Researcher: The target is the lysozyme inhibitor LprI-like N-terminal domain-containing protein from Geminocystis: MKMKESEAIEILNNRLKEVINKINLSLDLEGQNLLKKSQLTWIDYAQAKCELMADKFRGGTHQGLAYGYCFIEEQVNRIKELIAIENDHNNL
The starting antibody Fv is: VH: QVQLVQSGAEVKKPGSSVKVSCKASGGTFSNYYLGWVRQAPGQGLEWMGVILPVVGLADYPQRFQGRVTITADESTATAYMELRSLRSDDTAVYYCARIEFSTSSGFFLPYWGQGTLVTVSS VL: DIQMTQSPSSLSASVGDRVTITCRASDMVDKFLNWYQHKPGEAPKLLIYSASKLHTGVPSRFSGSGSGTDFTLTINNLQPEDFATYYCQQLNDLPFSFGGGTKVEIK

The two are predicted to dock like this:
């Protein structure tokens, strides 16, 4: 599959980093450590989920595409979650 | 229910450009691929390209490289296909279609816009 | 790029007939092949996806088969509403190319 999904994933990784950096500006050290833990566990979850979803195509050329599509969706949802967390912190 | 509504018919002169819009409703927009397909009179369906709106990444067949640009506006849930340097053989009905994905079945196109006739004549 | 060769380009048939349309890929597309029905003035309509899976609302007289490079659409008990042009499309690799179409005409 030649949709350049790896480029899309990289773009979304940068957006995630930007949102995380912005939230960190409003957090103390303990809050920053909690956000870091949340992000690390989310990454592990997203990778495992998308490996499972792509496994139906094991050994085929479609497996990488299915993984990439799944992971992009997880990144989009995570960005929305993080923006919601930022909004709640700013409103107390 | 997903709906794709395209802009109206256009009449263009050779050498000009056209920009066809495709507005999505009834579902999420940003993380679904949106494809463009055309059909010239008496001809078959022809793939023109695809976009992933959330990141603005598009892919085009080599024959359209340099002449076509596909873009998307997440705030209005609208995709655009611009075809430049129009020729008479670009006269066609242009369709947008949403690309659905199933882990068991792969990609398929169940939702199509109504089509936009672009006529290129001197 | 993967080329899709569809045959025949046209055929004539009567109501009640069984018709068979074939599609051949220039490279492996696994089962990632769709079939569409297209009538003048309408958008294409998805019939079959994943080579053999019937899309919601499509009559069971339509069936698809094949994998790899060779695919078949079969219409049993042809009905008046089935006179249309039929297209295969591979979705294994971009560009997602279509076959040239098969026009099914009334005899």
């Amino acid at each position: 599959m030649k949709m350049k999904e790896s480029e899309a994933i990289e773009i979304l990784n940068n957006r995630l980093k930007e949102v995380i950096n912005k939230i960190n500006l409003s957090l103390d050290l303990e809050g920053q450590n909690l956000l870091k833990k949340s992000q690390l566990t989310w990454i592990d979850y997203a990778q495992a989920k998308c490996e499972l979803m792509a496994d139906k195509f094991r050994g085929g050329t479609h497996q990488g595409l299915a993984y990439g599509y799944c992971f992009i969706e997880e990144q989009v949802n995570r960005i929305k979650e993080l923006i919601a967390i930022e909004n709640d912190h700013n409103n107390l | 229910q997903v709906q794709l509504v395209q802009s109206g018919a256009e009449v263009k002169k050779p050498g000009s450009s056209v920009k066809v819009s495709c507005k999505a409703s009834g579902g999420t927009f940003s993380n679904y691929y949106l494809g463009w397909v055309r059909q010239a009179p008496g001809q078959g369906l022809e793939w023109m390209g695809v976009i992933l709106p959330v990141v603005g990444l598009a892919d085009y067949p080599q024959r359209f490289q340099g002449r076509v640009t596909i873009t998307a506006d997440e705030s209005t849930a609208t995709a655009y296909m611009e075809l430049r340097s129009l020729r008479s053989d670009d006269t066609a009905v242009y369709y947008c279609a949403r690309i659905e994905f199933s882990t068991s079945s792969g990609f398929f196109l169940p939702y199509w816009g109504q089509g936009t006739l672009v006529t290129v004549s001197s | 790029d993967i080329q899709m060769t569809q045959s025949p380009s046209s055929l004539s048939a009567s109501v009640g007939d069984r018709v068979t349309i074939t599609c051949r890929a220039s490279d492996m597309v696994d089962k990632f092949l769709n079939w569409y029905q297209h009538k003048p003035g309408e958008a294409p309509k998805l019939l079959i996806y994943s080579a053999s899976k019937l899309h919601t609302g499509v009559p069971s007289r339509f069936s698809g088969s094949g994998s790899g490079t060779d695919f078949t659409l079969t219409i049993n008990n042809l009905q008046p509403e089935d006179f249309a042009t039929y297209y295969c499309q591979q979705l294994n690799d971009l560009p997602f190319s279509f076959g040239g179409g098969t026009k099914v005409e009334i005899k």
Where do they meet?

Modeller: Mainly on the target's helices, around A8 to R15, F57 to Y69 and V76, and on its N-terminal loop. H: and L: mark the antibody's heavy and light chains, each numbered sequentially; unprefixed residues are the target's. All structures and outcomes here are computed estimates, not measurements.

Researcher: L:L94 in CDR-L3 rests on M3. Does L:L94->F outperform the start?

Modeller: Yes, it is predicted to, and becomes the reference, the best design so far. The ring lies against M1, and L:N92 gains contact with H62. A larger hydrophobic face probably suits the flexible methionine.

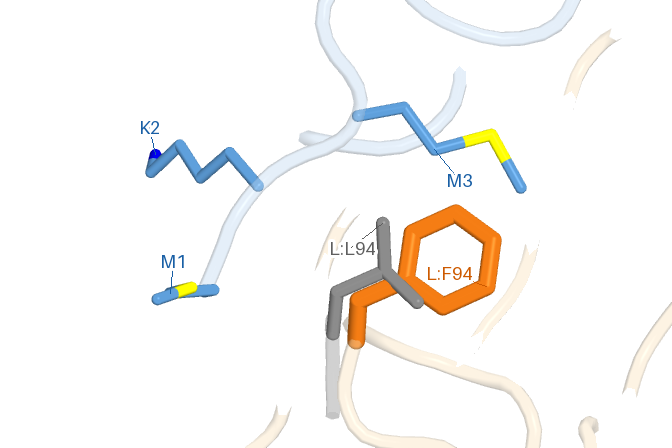
L:L94->F beside M1, K2 and M3, with the old side chain gray, the new one orange and the target's residues blue. The close-ups each come from a single predicted structure, whose polar contacts are dashed; the text follows the consensus of the predictions, so the two can differ.

Researcher: In CDR-H1, H:Y32 grazes Y69 and H:Y33 packs against it; H:V55 in CDR-H2 covers A8, I11 and L12. Is H:Y32->N + H:Y33->L + H:V55->T deleterious?

Modeller: Yes, in the prediction. H:N32 has no lasting contact, while H:L33 touches M3 and Y69. H:T55 keeps valine's neighbours, but its hydroxyl may suit that greasy patch poorly.

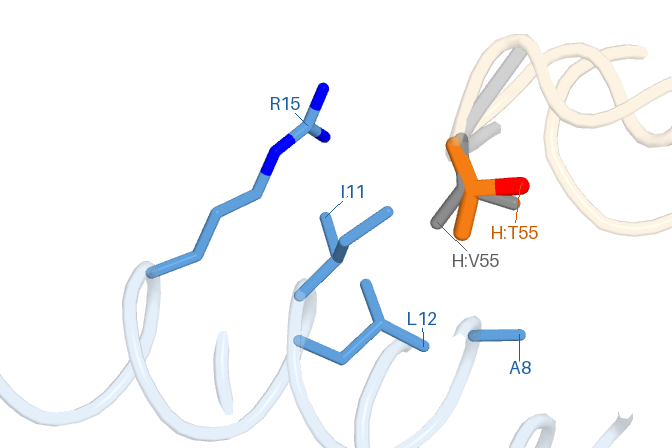
H:V55->T with A8, I11, L12 and R15.

Researcher: H:F101 in CDR-H3 lies on A66 and Y69. Would ordering H:Y32->P + H:F101->L give me a better binder?

Modeller: A better one is expected, and both changes carry forward. H:P32 meets Y69 and E73, H:L101 keeps the ring's partners, and H:N31 hydrogen-bonds to Y69. Proline may steady CDR-H1, though neither change is isolated.

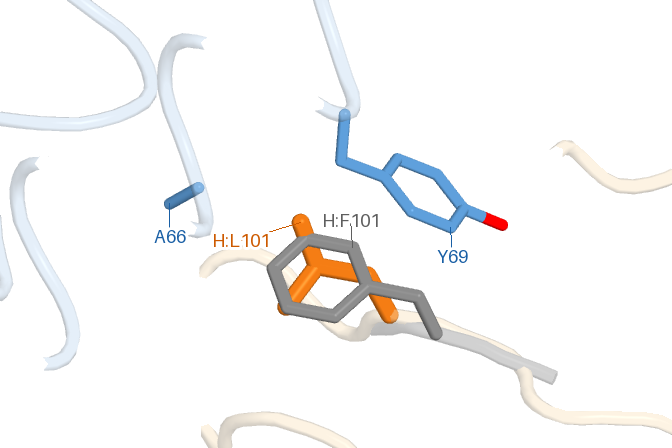
H:F101->L with A66 and Y69.

Researcher: H:L52 in CDR-H2 contacts M1 and K4. What would you expect H:L52->N to do to binding?

Modeller: Probably weaken it. Asparagine only brushes A8 and I72, and H:L57 loses K4. A polar amide seems a poor substitute in these largely nonpolar surroundings.

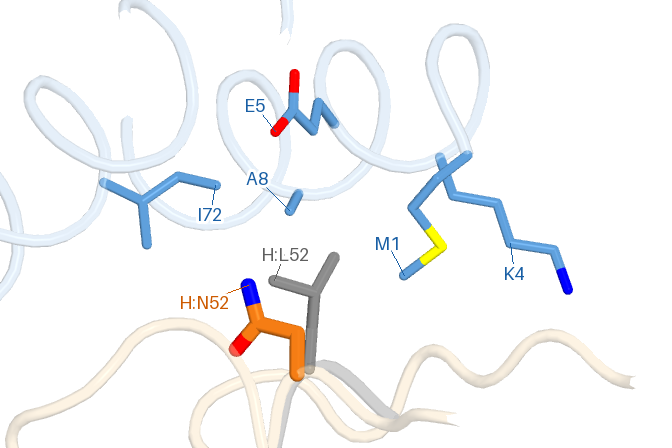
H:L52->N with M1, K4, E5, A8 and I72.

Researcher: H:V54 touches V76 and makes a backbone hydrogen bond to R15, next to H:V55 on its hydrophobic patch. Does H:V54->Y + H:V55->W keep, gain or lose binding?

Modeller: It is likely to lose a great deal. The binder can no longer be placed reliably. Two bulky rings may simply not fit against the helices.

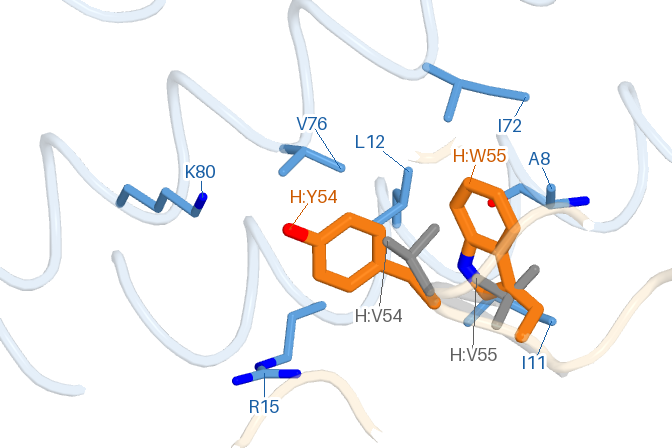
H:V54->Y + H:V55->W with A8, I11, L12, R15, I72, V76 and K80.

Researcher: H:N31 bonds to Y69, H:T103 touches M53, and L:F32 in CDR-L1 lies on F57 and H62. How does H:N31->T + H:T103->S + L:F32->Y affect recognition?

Modeller: Predicted recognition improves, and all three join the reference. L:Y32 keeps both aromatic partners, while H:T31 just grazes Y69 and H:S103 skims M53, K56 and F57. These contacts don't explain the gain.

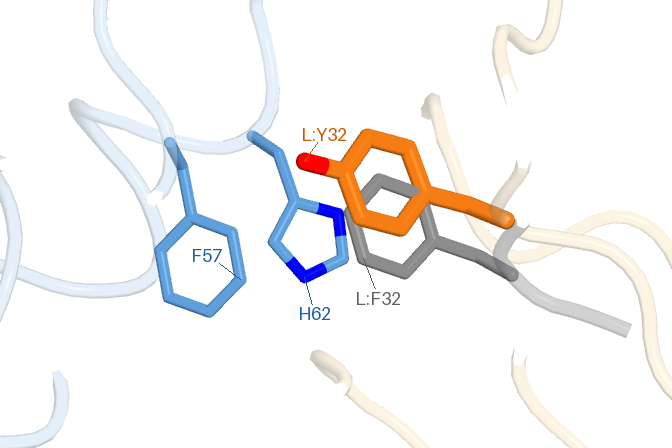
L:F32->Y with F57 and H62.

Researcher: H:D59 in CDR-H2 touches M1 and K4 and hydrogen-bonds to K2's backbone; L:N92 has a backbone hydrogen bond with T61. Does H:D59->Q + L:N92->A outperform the reference?

Modeller: No, it is modelled as much worse, with no dependable pose. Losing a short, negative side chain beside the lysine-bearing N-terminus may matter, but L:A92 could contribute too.

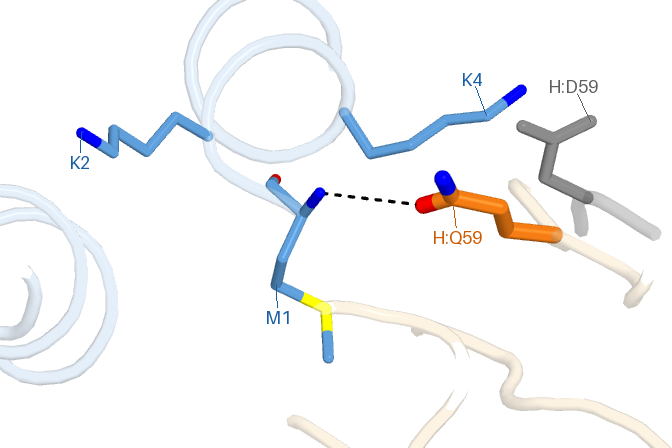
H:D59->Q with M1, K2 and K4.

Researcher: H:L52 now only skims M3, A8 and I72. Is H:L52->G deleterious?

Modeller: Yes, severely so in the prediction, which settles on no clear arrangement. Despite its light contacts, leucine may fill space and support the loop, whereas glycine leaves a gap and adds flexibility.

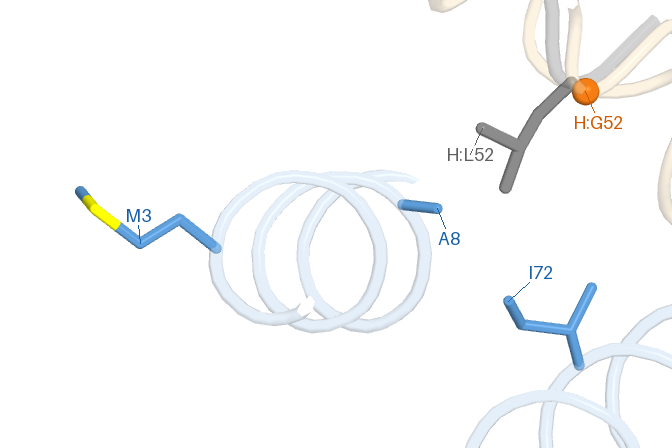
H:L52->G with M3, A8 and I72.

Researcher: Would H:L52->K, replacing that same leucine, give me a better binder?

Modeller: No, a far worse one is expected, again without a trustworthy pose. Length alone seems insufficient, and partly burying a charge is probably costly.

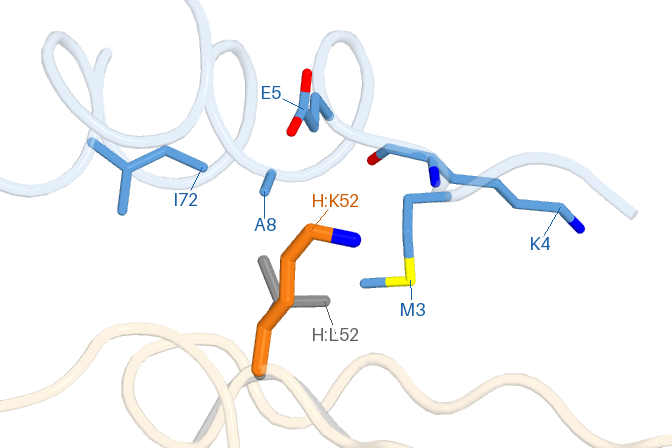
H:L52->K with M3, K4, E5, A8 and I72.

Researcher: What should H:D59->W do, replacing the aspartate that meets M1, K2 and K4?

Modeller: Probably weaken binding. Tryptophan covers M1, M3 and K4, but the bond to K2's backbone disappears and H:F107 loses Y69. Bulk apparently cannot replace that polar anchor.

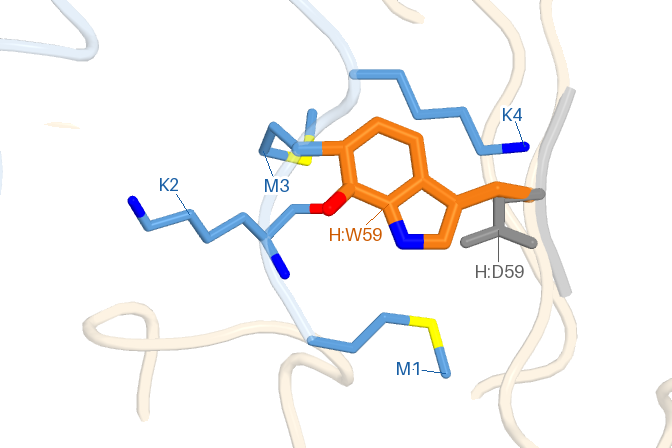
H:D59->W with M1, K2, M3 and K4.

Researcher: In CDR-H3, H:G106 grazes F57 and H62, while H:F107 contacts H62, L65 and Y69, with a backbone hydrogen bond to H62. L:F94 spans M1 to M3. Does H:G106->L + H:F107->I + L:F94->L keep, gain or lose binding?

Modeller: It is likely to lose some. H:L106 reaches H62 and L65, but H:I107 makes no stable contact and L:L94 gives up M1. The two lost rings probably outweigh the added leucine.

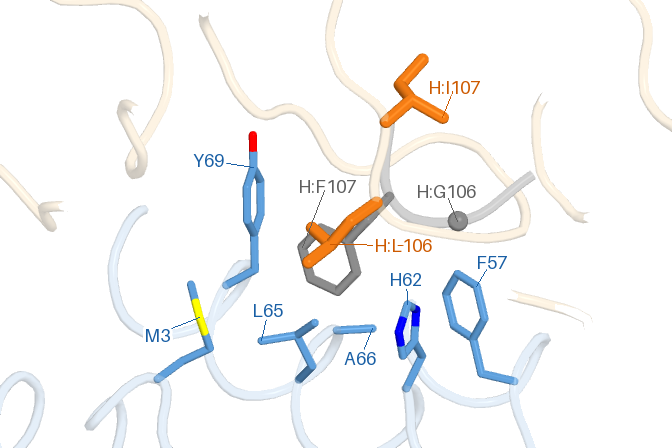
H:G106->L + H:F107->I with M3, F57, H62, L65, A66 and Y69.

Researcher: H:L57 in CDR-H2 lies along K4, E7, A8 and I11, and H:I99 in CDR-H3 brushes Y69. How does H:L57->F + H:I99->F affect recognition?

Modeller: It suffers badly in the prediction. H:F57 loses K4, H:A58 loses its backbone hydrogen bond to K4, and H:F99 still only brushes Y69. The added bulk may dislodge the target's N-terminus.

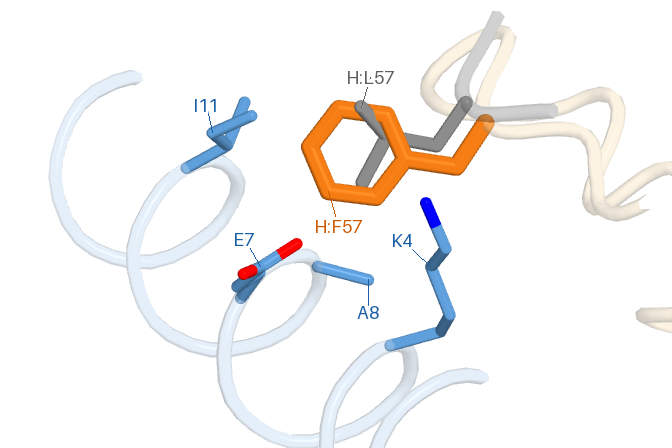
H:L57->F with K4, E7, A8 and I11.

Researcher: H:V54 still meets R15 and V76, and H:I99 skims Y69. Does H:V54->L + H:I99->D outperform the reference?

Modeller: No, its computed binding is far poorer. The binder shifts, H:L54 loses the R15 bond and hardly reaches V76, and H:D99 has no steady partner. Either leucine's shape or the new charge could be responsible.

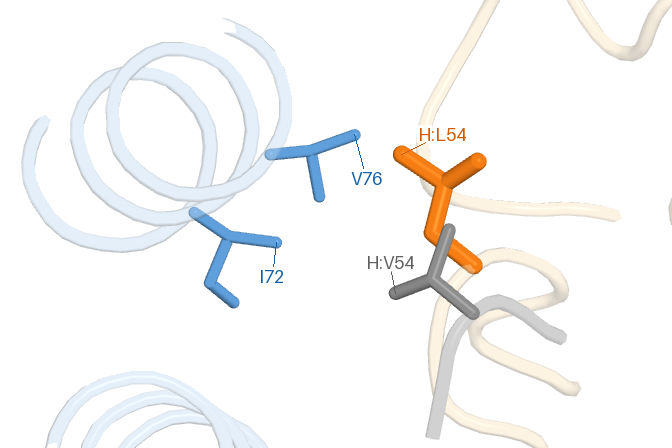
H:V54->L with I72 and V76.

Researcher: H:F107 rests on H62, L65 and Y69, L:Y32 on F57 and H62, and L:P95 grazes M1. Is H:F107->N + L:Y32->N + L:P95->Y deleterious?

Modeller: Yes, it is predicted to be very harmful. The pose moves: H:N107 retains only Y69, L:N32 scarcely meets H62, and L:Y95 touches K2. Small amides probably cannot cover this aromatic surface as rings do.

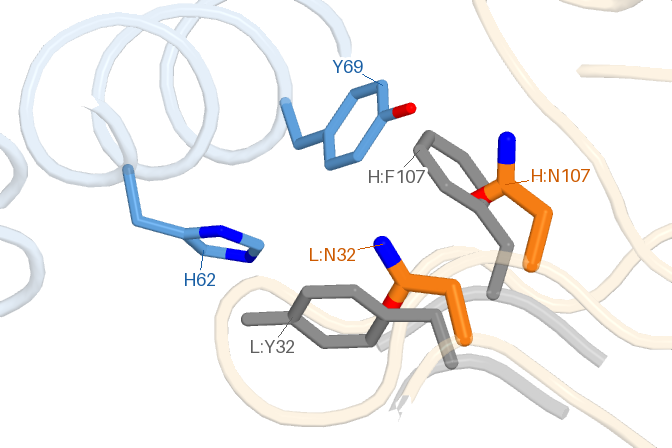
H:F107->N + L:Y32->N with H62 and Y69, the old binder laid onto the new pose.

Researcher: H:E100 in CDR-H3 brushes Y69, H:L101 contacts F57, A66 and Y69, and L:K31 in CDR-L1 has no regular partner. Would H:E100->D + H:L101->F + L:K31->R give me a better binder?

Modeller: Yes, a far better one is expected, and it becomes the reference. H:F101 keeps leucine's partners; H:D100 and L:R31 make no lasting contact. H:T31 gains V76 and a backbone hydrogen bond to Y69, and H:L52 settles on I72, while H:P32 loses Y69 and E73. The loops may seat better, but no single change can be credited.

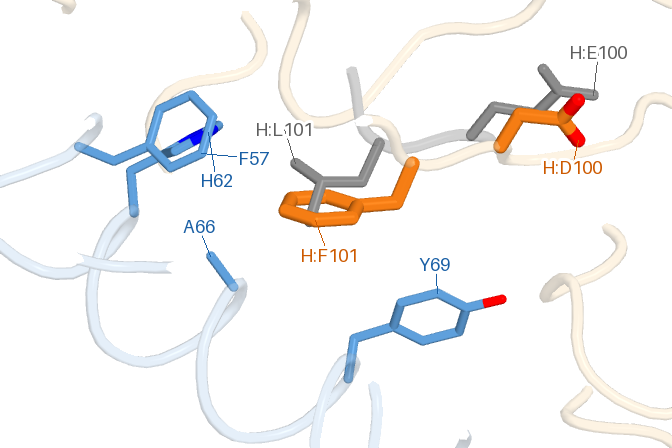
H:E100->D + H:L101->F with F57, H62, A66 and Y69.

Researcher: H:Y33 touches M3 and Y69 and hydrogen-bonds to M3's backbone, H:L52 rests on I72, and H:S105 in CDR-H3 grazes F57. What would H:Y33->I + H:L52->M + H:S105->L do?

Modeller: Probably weaken binding greatly. H:M52 adds M3, K4 and E5, but H:I33 lacks the hydrogen bond, H:L105 finds no steady partner, and H:T31 loses V76. The extra packing seems unable to compensate.

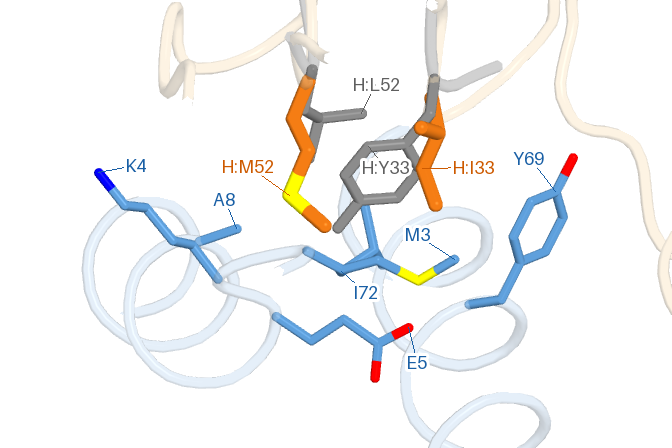
H:Y33->I + H:L52->M with M3, K4, E5, A8, Y69 and I72.

Researcher: Which design is best overall?

Modeller: The reference from the step that introduced H:D100, predicted to bind far better than the start, with a confidently modelled interface. It carries H:N31->T + H:Y32->P + H:E100->D + H:T103->S + L:K31->R + L:F32->Y + L:L94->F: VH: QVQLVQSGAEVKKPGSSVKVSCKASGGTFSTPYLGWVRQAPGQGLEWMGVILPVVGLADYPQRFQGRVTITADESTATAYMELRSLRSDDTAVYYCARIDFSSSSGFFLPYWGQGTLVTVSS VL: DIQMTQSPSSLSASVGDRVTITCRASDMVDRYLNWYQHKPGEAPKLLIYSASKLHTGVPSRFSGSGSGTDFTLTINNLQPEDFATYYCQQLNDFPFSFGGGTKVEIK

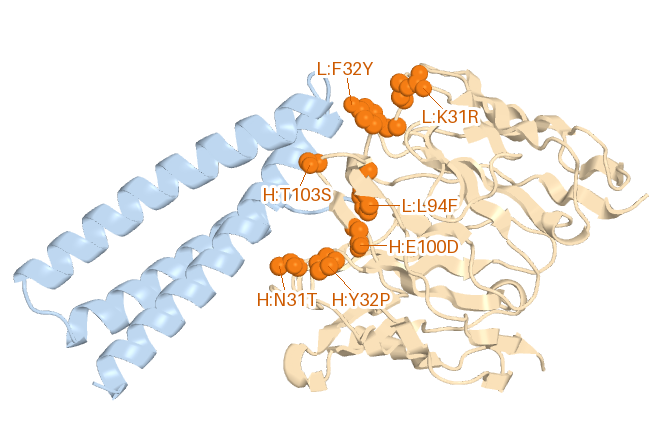
The final complex, with the target pale blue, the binder pale orange and side chains that differ from the start as orange spheres.

Researcher: What does this target want from a binder?

Modeller: At its N-terminus, the predictions favor phenylalanine at L:94 over M1 to M3, with aspartate at H:59 and tyrosine at H:33 hydrogen-bonding to the target's backbone. Against A8, I11, L12, I72 and V76, they favor modest aliphatic side chains: leucine at H:52 and H:57, valine at H:54 and H:55. Across F57, H62, L65 and Y69, they favor rings at H:107 and L:32, and a hydrophobe at H:101, where leucine and phenylalanine each appear in improved designs.

They argue against glycine, asparagine or lysine at H:52 and tryptophan at H:59. Less certainly, because those changes come in groups, they also disfavor enlarging the CDR-H2 hydrophobes, replacing H:I99, or removing the rings at H:33, H:107 and L:32.